A leucine on a helix lies at the heart of this site, with nanobody side chains from both the loops and the framework gathered around it. It belongs to the target, a type II toxin-antitoxin system RelE/ParE family toxin from Parabacteroides. All structures and binding effects described here come from computation, and only experiments could confirm them.

Target sequence: MAVNVFNAMVDAADRLALFPQMGEVVDLLSGRMKCYRSLIEGNYKIIYYEENNIVNIALIWDCRQNPLRLLDKLK

Starting nanobody (VHH): QVQLVESGGRLVQTGGSLRLSCAASGDTDRIRAMGWFRQAPGKEREFVAAIGSRGDTTNYADSVAGRFTISRDNAKNTVALQMNSLKPEDTAIYYCAAALLLRGDVYRLYWGQGTQVTVSS

Backbone model:
Amino acid sequence: MAVNVFNAMVDAADRLALFPQMGEVVDLLSGRMKCYRSLIEGNYKIIYYEENNIVNIALIWDCRQNPLRLLDKLK
Amino acid sequence: QVQLVESGGRLVQTGGSLRLSCAASGDTDRIRAMGWFRQAPGKEREFVAAIGSRGDTTNYADSVAGRFTISRDNAKNTVALQMNSLKPEDTAIYYCAAALLLRGDVYRLYWGQGTQVTVSS
């Protein structure tokens, strides 16, 4: 991952932490214990959830991969 | 722990301008983003604007884009919201918010107590 792409991911994560409802609910992960959301930044998705004013960045996902592998990466 | 204190809210006429300020104190080195939200009577709190720690990346709600400008002074740990071309629908309590990085993948949100902005027709 290039340094400029990494910095863009960090900046996006910092901003979505302030506004967790910015991302869309991830329908593929419905039924899990956490309500996962995603925000697209470039070729990547930032997968996260919010509970009680705590925002957890669960995964940064390369959208060019098979989306079914996303299920394997999240608990 | 971070404490956020807003100031600058008051009564203004439609078309007027107003500048809000928010000062952060406490564990300010962990702050990664600051922003503004607002809540009108009978409505849910809504996003207004956000700015990142370096001050060069900003986001705005569609309803305020082009009229409001968020800025940040990292030396003083303050964030400001310049509000121009104010409308009656901008009437709300405005809350300062900060996202603190607790560890590499976990953030905690902190809120100020709010400052009232009233825009009269």

Residues are numbered sequentially along each chain, without an antibody numbering scheme. The leucine is the target's Leu18, and the binder meets it with Ala33, Phe37, Ala99 and Leu109. Nearby on the target are the charged Asp11, Asp14 and Arg15, the small Ala13 and Ala17, and a strand running from Ile54 to Ile57, which pairs with the backbone of the binder's CDR3. Each design adds a binder mutation to the baseline, the best sequence so far, and is judged against it.

A33H, in CDR1, is expected to reduce affinity. The original alanine rests against the target's Leu18, whereas the histidine design cannot be placed on the target with confidence. A rigid, polar ring may be hard to fit beside that leucine. Ala33 stays in the baseline.

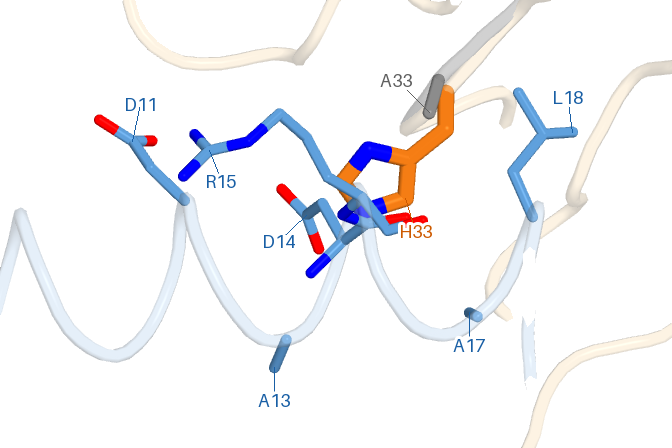
A33H is overlaid on the baseline pose, with the old side chain in gray, the new one in orange and target residues, including Asp14, Arg15 and Leu18, in blue. The close-ups each come from a single predicted structure, whose polar contacts are dashed; the description keeps to bonds found in a majority of the models.

For A99I, in CDR3, the predicted effect is negative. Ala99 lies against the target's Ala17 and Leu18, and with isoleucine there is no reliable binding mode to inspect. A likely explanation is that the binder approaches the helix too closely here to admit a branched side chain.

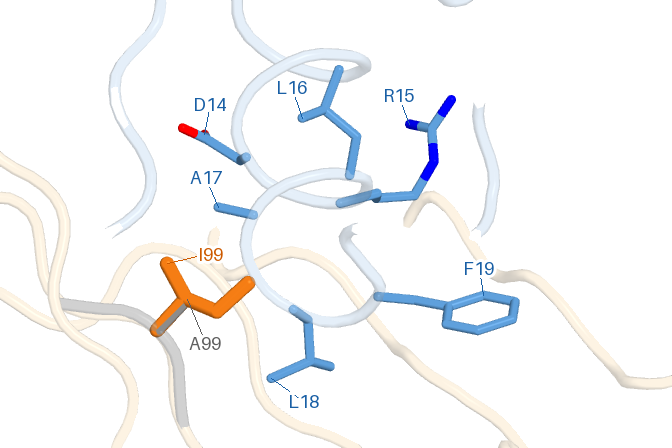
A99I is superimposed on the baseline pose near target residues Ala17, Leu18 and Phe19.

With Y107F, also in CDR3, the modelled interaction gets weaker. Tyr107 covers the target's Ala13, Asp14, Ala17 and Ile57, hydrogen bonds to Asp14 and pairs its backbone with that of Val55. Phenylalanine keeps the ring, yet the complex becomes uncertain. Since only the hydroxyl is removed, its bond to the aspartate probably matters.

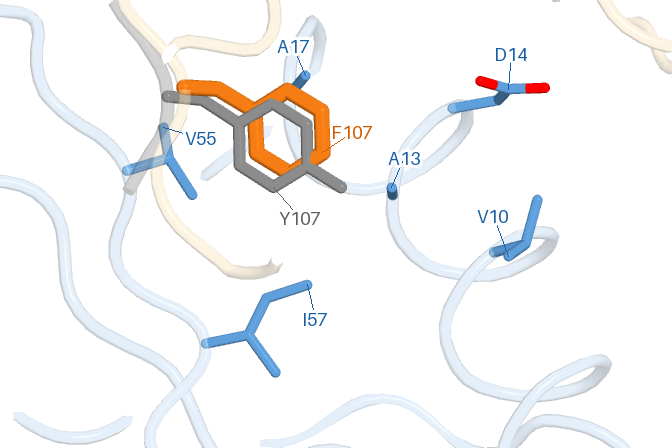
Y107F is shown with target residues Ala13, Asp14, Ala17, Val55 and Ile57.

G35A, at the end of CDR1, is predicted to be damaging. Gly35 only grazes the target's Leu18, but adding a methyl group leaves the binder without a dependable pose. There may be no room for a side chain, or the local fold may rely on glycine.

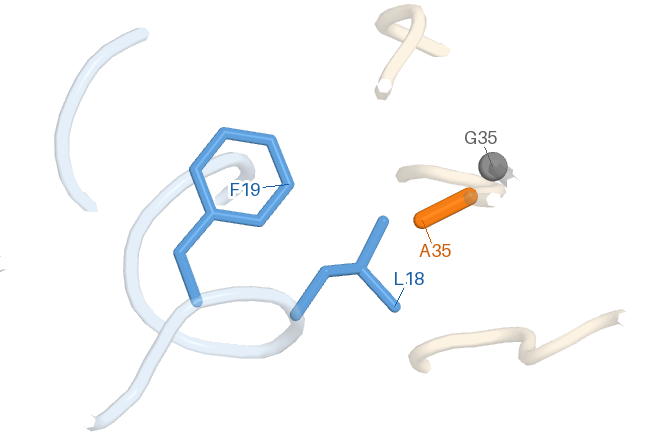
G35A appears beside the target's Leu18 and Phe19.

The CDR3 mutation V106S is predicted to be neutral. Valine makes only glancing contact with the target's Ile54, Val55 and Asn56, while serine sits against Asn56 and hydrogen bonds to it. Elsewhere the binder's Leu102 reaches target Ile54, but its Leu109 loses contact with target Pro20 and Asn53, including the backbone bond to the latter. The gains and losses may cancel, and the starting sequence remains the baseline.

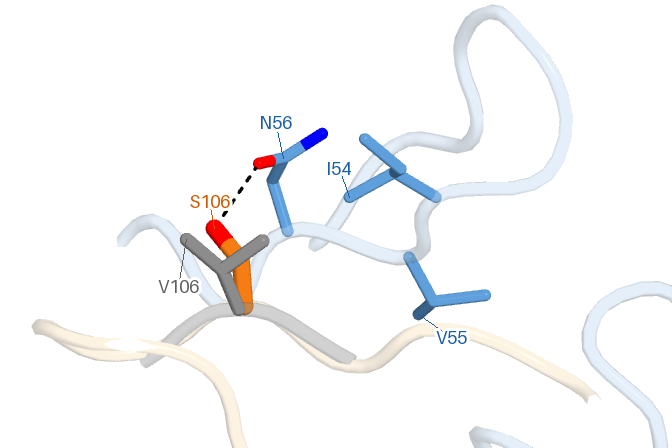
V106S is drawn alongside target residues Ile54, Val55 and Asn56.

D105F, one position earlier in CDR3, is expected to enhance affinity. Both residues lie against the target's Ile57 and share a backbone hydrogen bond with it, and phenylalanine also reaches Ala13. Around target Arg15, the binder's Asn59 gains packing and Thr57 loses a hydrogen bond. The surface facing position 105 is nonpolar, so the benefit could come from removing a poorly placed charge as well as from adding a ring. This design becomes the baseline.

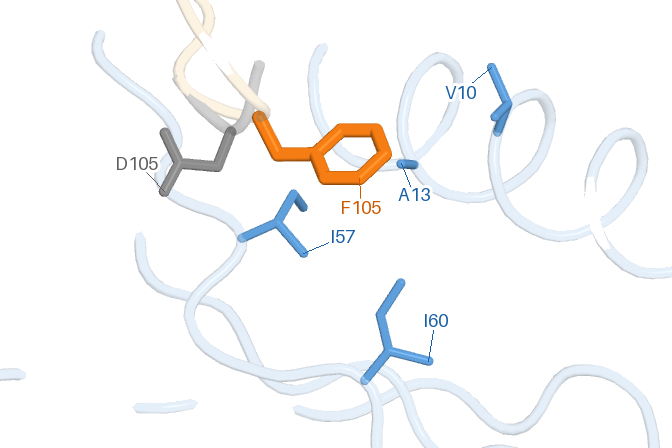
D105F is shown among the target's Val10, Ala13, Ile57 and Ile60.

With A33M in CDR1, the modelled interaction gets stronger. In the current baseline Ala33 touches the target's Asp14 and Leu18, and methionine keeps both while extending to Arg15. Its flexible, nonpolar chain can presumably follow the helix surface in a way that the histidine ring cannot.

Other contacts shift too. The binder's Phe105 now meets target Val10, and Asn59 no longer packs against target Arg15. The target's Asp11 loses its salbridge partner, binder Arg54, but is also relieved of the nearby like charge of binder Asp56. A33M is carried forward, making the baseline A33M/D105F.

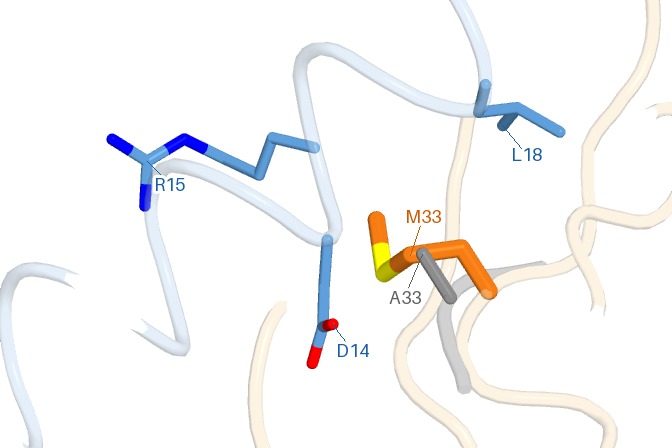
A33M is seen with target residues Asp14, Arg15 and Leu18.

Y107H is predicted to be strongly deleterious. The baseline tyrosine spans the target's Ala13, Asp14 and Ala17 and hydrogen bonds to Asp14, and no trustworthy arrangement emerges with histidine. Although histidine can donate a hydrogen bond, its shorter side chain probably cannot both reach the aspartate and cover the alanines.

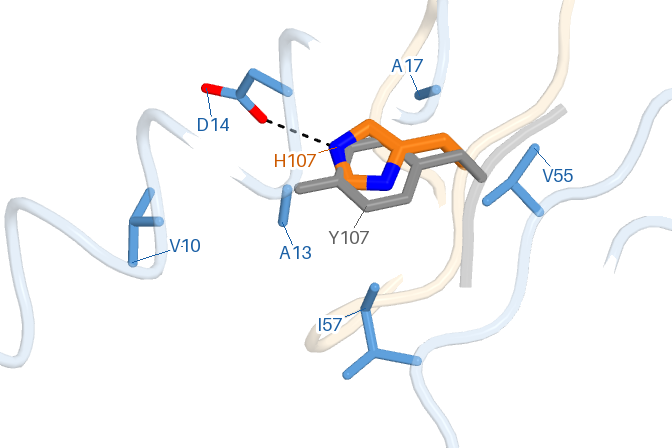
Y107H is pictured with the target's Val10, Ala13, Asp14, Ala17 and Val55.

Y107E, at the same position, is expected to reduce affinity sharply. The tyrosine's contacts with helix and strand give way to a complex too uncertain to interpret. Glutamate has no ring to lay over the target's alanines, and it would bring a negative charge toward Asp14, where the tyrosine offers a hydrogen bond donor. Tyr107 is retained.

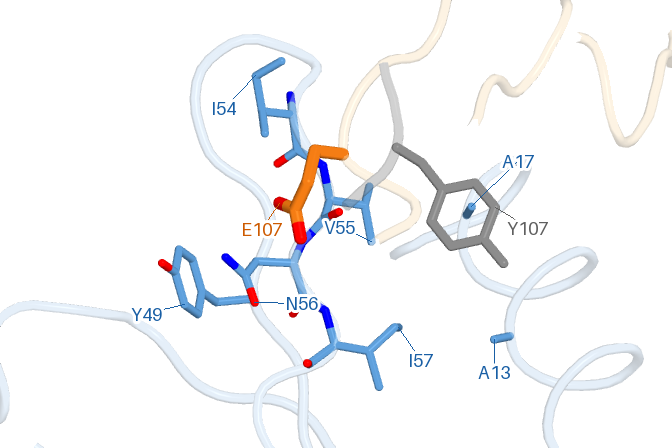
Y107E is laid onto the baseline pose near target residues Ala13, Ala17, Val55 and Ile57.

L109S, further along CDR3, is predicted to be tolerated, with no clear gain or loss. Leucine leans on the target's Leu18 and Asn53 and forms a backbone hydrogen bond with Asn53. Serine gives up the packing and keeps the bond, which suggests that the leucine side chain contributes little. The baseline is unchanged.

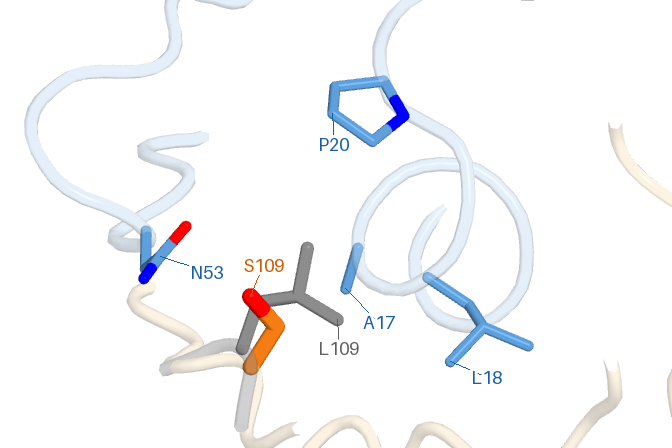
L109S is shown with target residues Ala17, Leu18, Pro20 and Asn53.

A98M, at the base of CDR3, leaves the modelled interaction about the same. Alanine and methionine each only brush the target's Leu18, so the added bulk seems to find no useful surface. The mutation is not adopted.

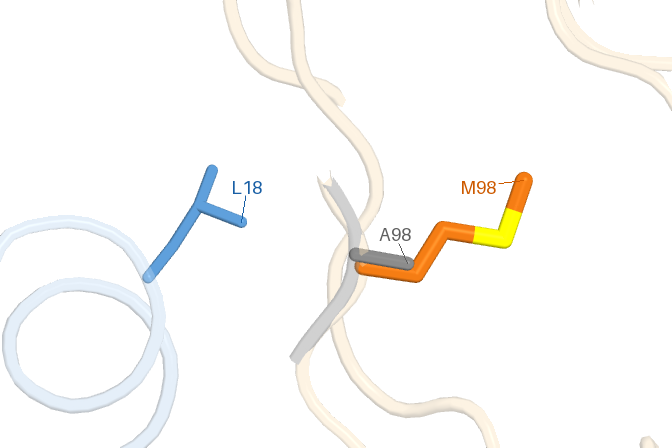
A98M is drawn with the target's Leu18.

L109R is predicted to be advantageous. Arginine preserves leucine's contacts with the target's Leu18 and Asn53, backbone bond included, and adds packing against Ala17 and Pro20. It also forms a salt bridge with target Glu50 and hydrogen bonds to Asn53 and the backbone of Leu18. In the binder's framework, Trp111 gains a hydrogen bond to target Asn53 as well.

Arginine seems suited to this spot because its long stem can cross the nonpolar end of the helix and deliver a charged tip to polar partners that neither leucine nor serine engages. The baseline becomes A33M/D105F/L109R.

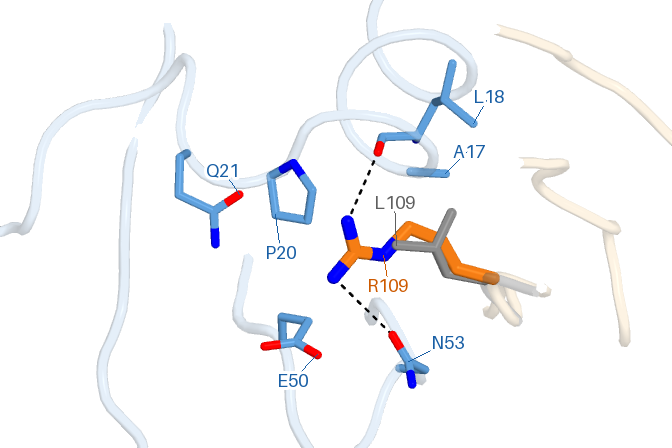
L109R appears among the target's Ala17, Leu18, Pro20, Glu50 and Asn53.

For N59E, in CDR2, the predicted effect is negligible. Asn59 by now has only marginal contact with the target's Arg15, and glutamate forms a salt bridge with it. An exposed ion pair often does little more than repay the cost of displacing water, which may be the case here. The baseline keeps Asn59.

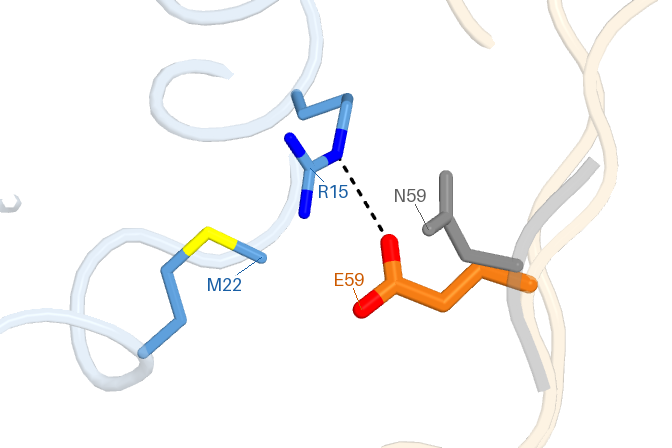
N59E is shown near target residues Arg15 and Met22.

G35F is predicted to be severely damaging. Glycine lies just within reach of the target's Leu18, and the phenylalanine design settles into no credible pose. Taken with the alanine result, this suggests a tight space in which a side chain either obstructs the helix or disturbs the binder's own packing.

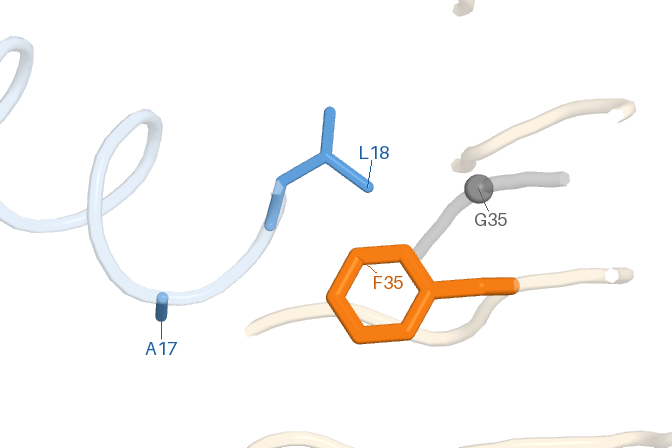
G35F is pictured beside the target's Ala17 and Leu18.

M34L, in CDR1, is expected to leave affinity essentially unchanged. Either residue scarcely meets the target's Leu18. This position usually points into the core of a nanobody, where one nonpolar side chain can plausibly stand in for another. Met34 stays.

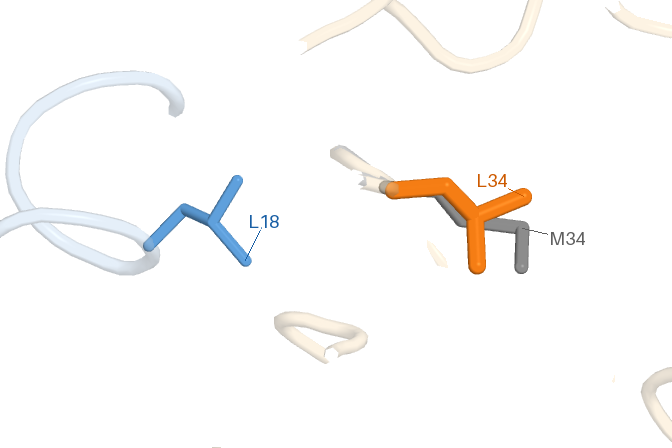
M34L is seen with target residue Leu18.

F105S is predicted to be neutral. Serine loses the ring's contacts with the target's Val10 and Ala13, but keeps the packing and backbone pairing with Ile57 and adds a hydrogen bond to that residue's backbone. Meanwhile binder Tyr107 gains contact with target Ile57, and binder Val106 loses it with target Asn56.

The new bond may compensate for the lost packing. Alternatively, much of the predicted gain from D105F may come from removing the aspartate. Phe105 remains in the baseline.

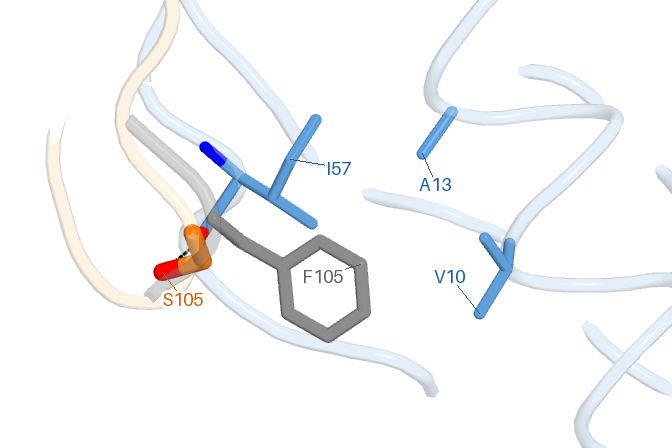
F105S is drawn with the target's Val10, Ala13 and Ile57.

With R108H in CDR3, the modelled interaction holds steady. Arginine rests on the target's Ile54, and histidine does the same while also touching Asn53 and hydrogen bonding to its backbone. The neighboring binder residue Arg109 loses a hydrogen bond to Asn53, so the change may amount to an even trade. Arg108 is kept.

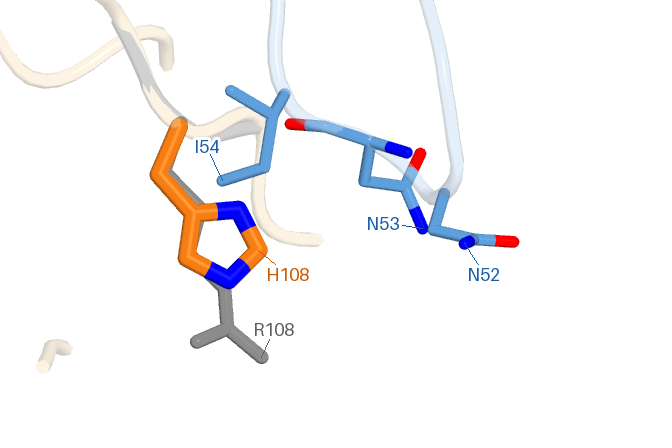
R108H is shown alongside target residues Asn52, Asn53 and Ile54.

R54I, in CDR2, is predicted to be tolerated but brings no advantage. Arg54, whose salt bridge is already gone in this baseline, only skims the target's Asp11, and isoleucine makes no consistent target contact. There appears to be little to lose here, and the baseline stands.

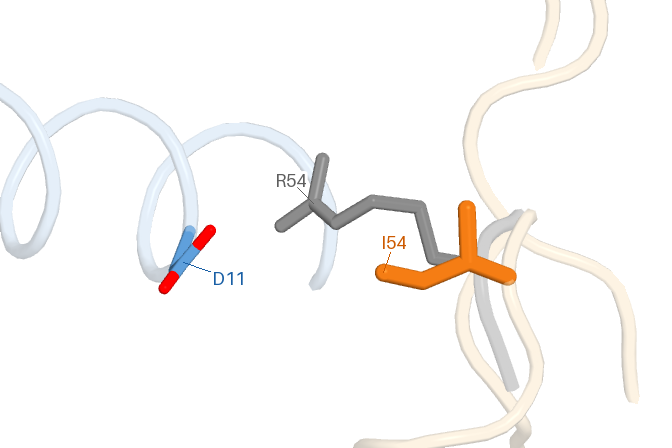
R54I is pictured with the target's Asp11.

The best design overall is A33M/D105F/L109R. It is predicted to bind far better than the starting nanobody, although confidence in its modelled interface is only moderate.

Final sequence: QVQLVESGGRLVQTGGSLRLSCAASGDTDRIRMMGWFRQAPGKEREFVAAIGSRGDTTNYADSVAGRFTISRDNAKNTVALQMNSLKPEDTAIYYCAAALLLRGFVYRRYWGQGTQVTVSS

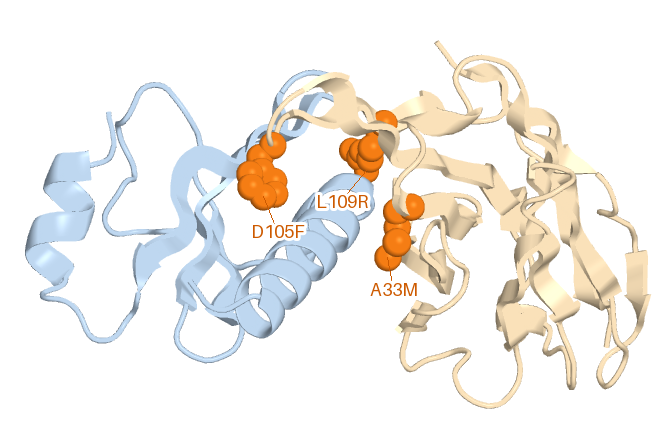
The whole final complex is shown with the target in pale blue, the binder in pale orange and the side chains of A33M/D105F/L109R as orange spheres.

The predictions favor a binder that covers the target's helix around Asp14, Ala17 and Leu18 while pairing its CDR3 backbone, at positions 105, 107 and 109, with the target's Ile57, Val55 and Asn53. At binder position 107 they favor tyrosine, apparently for both its ring and its hydroxyl. Position 109 does best with arginine, which reaches the target's Glu50, and position 33 with the flexible, nonpolar methionine. Position 105 seems to prefer an uncharged residue, with phenylalanine and serine about equal. The binder's Arg32 pairs with target Asp14, and its framework residues Phe37 and Phe47 cover target Phe19, in both the starting and final models, though no design tests their importance.

The predictions argue against replacing Tyr107, putting histidine at 33, or adding bulk at Gly35 and Ala99, where the binder appears to need small residues close to the target's Leu18. The mutations tried at binder positions 34, 54, 59, 98, 106 and 108 make little computed difference, even when they add a hydrogen bond or salt bridge, so a new contact at the edge of this site should not by itself be expected to enhance affinity.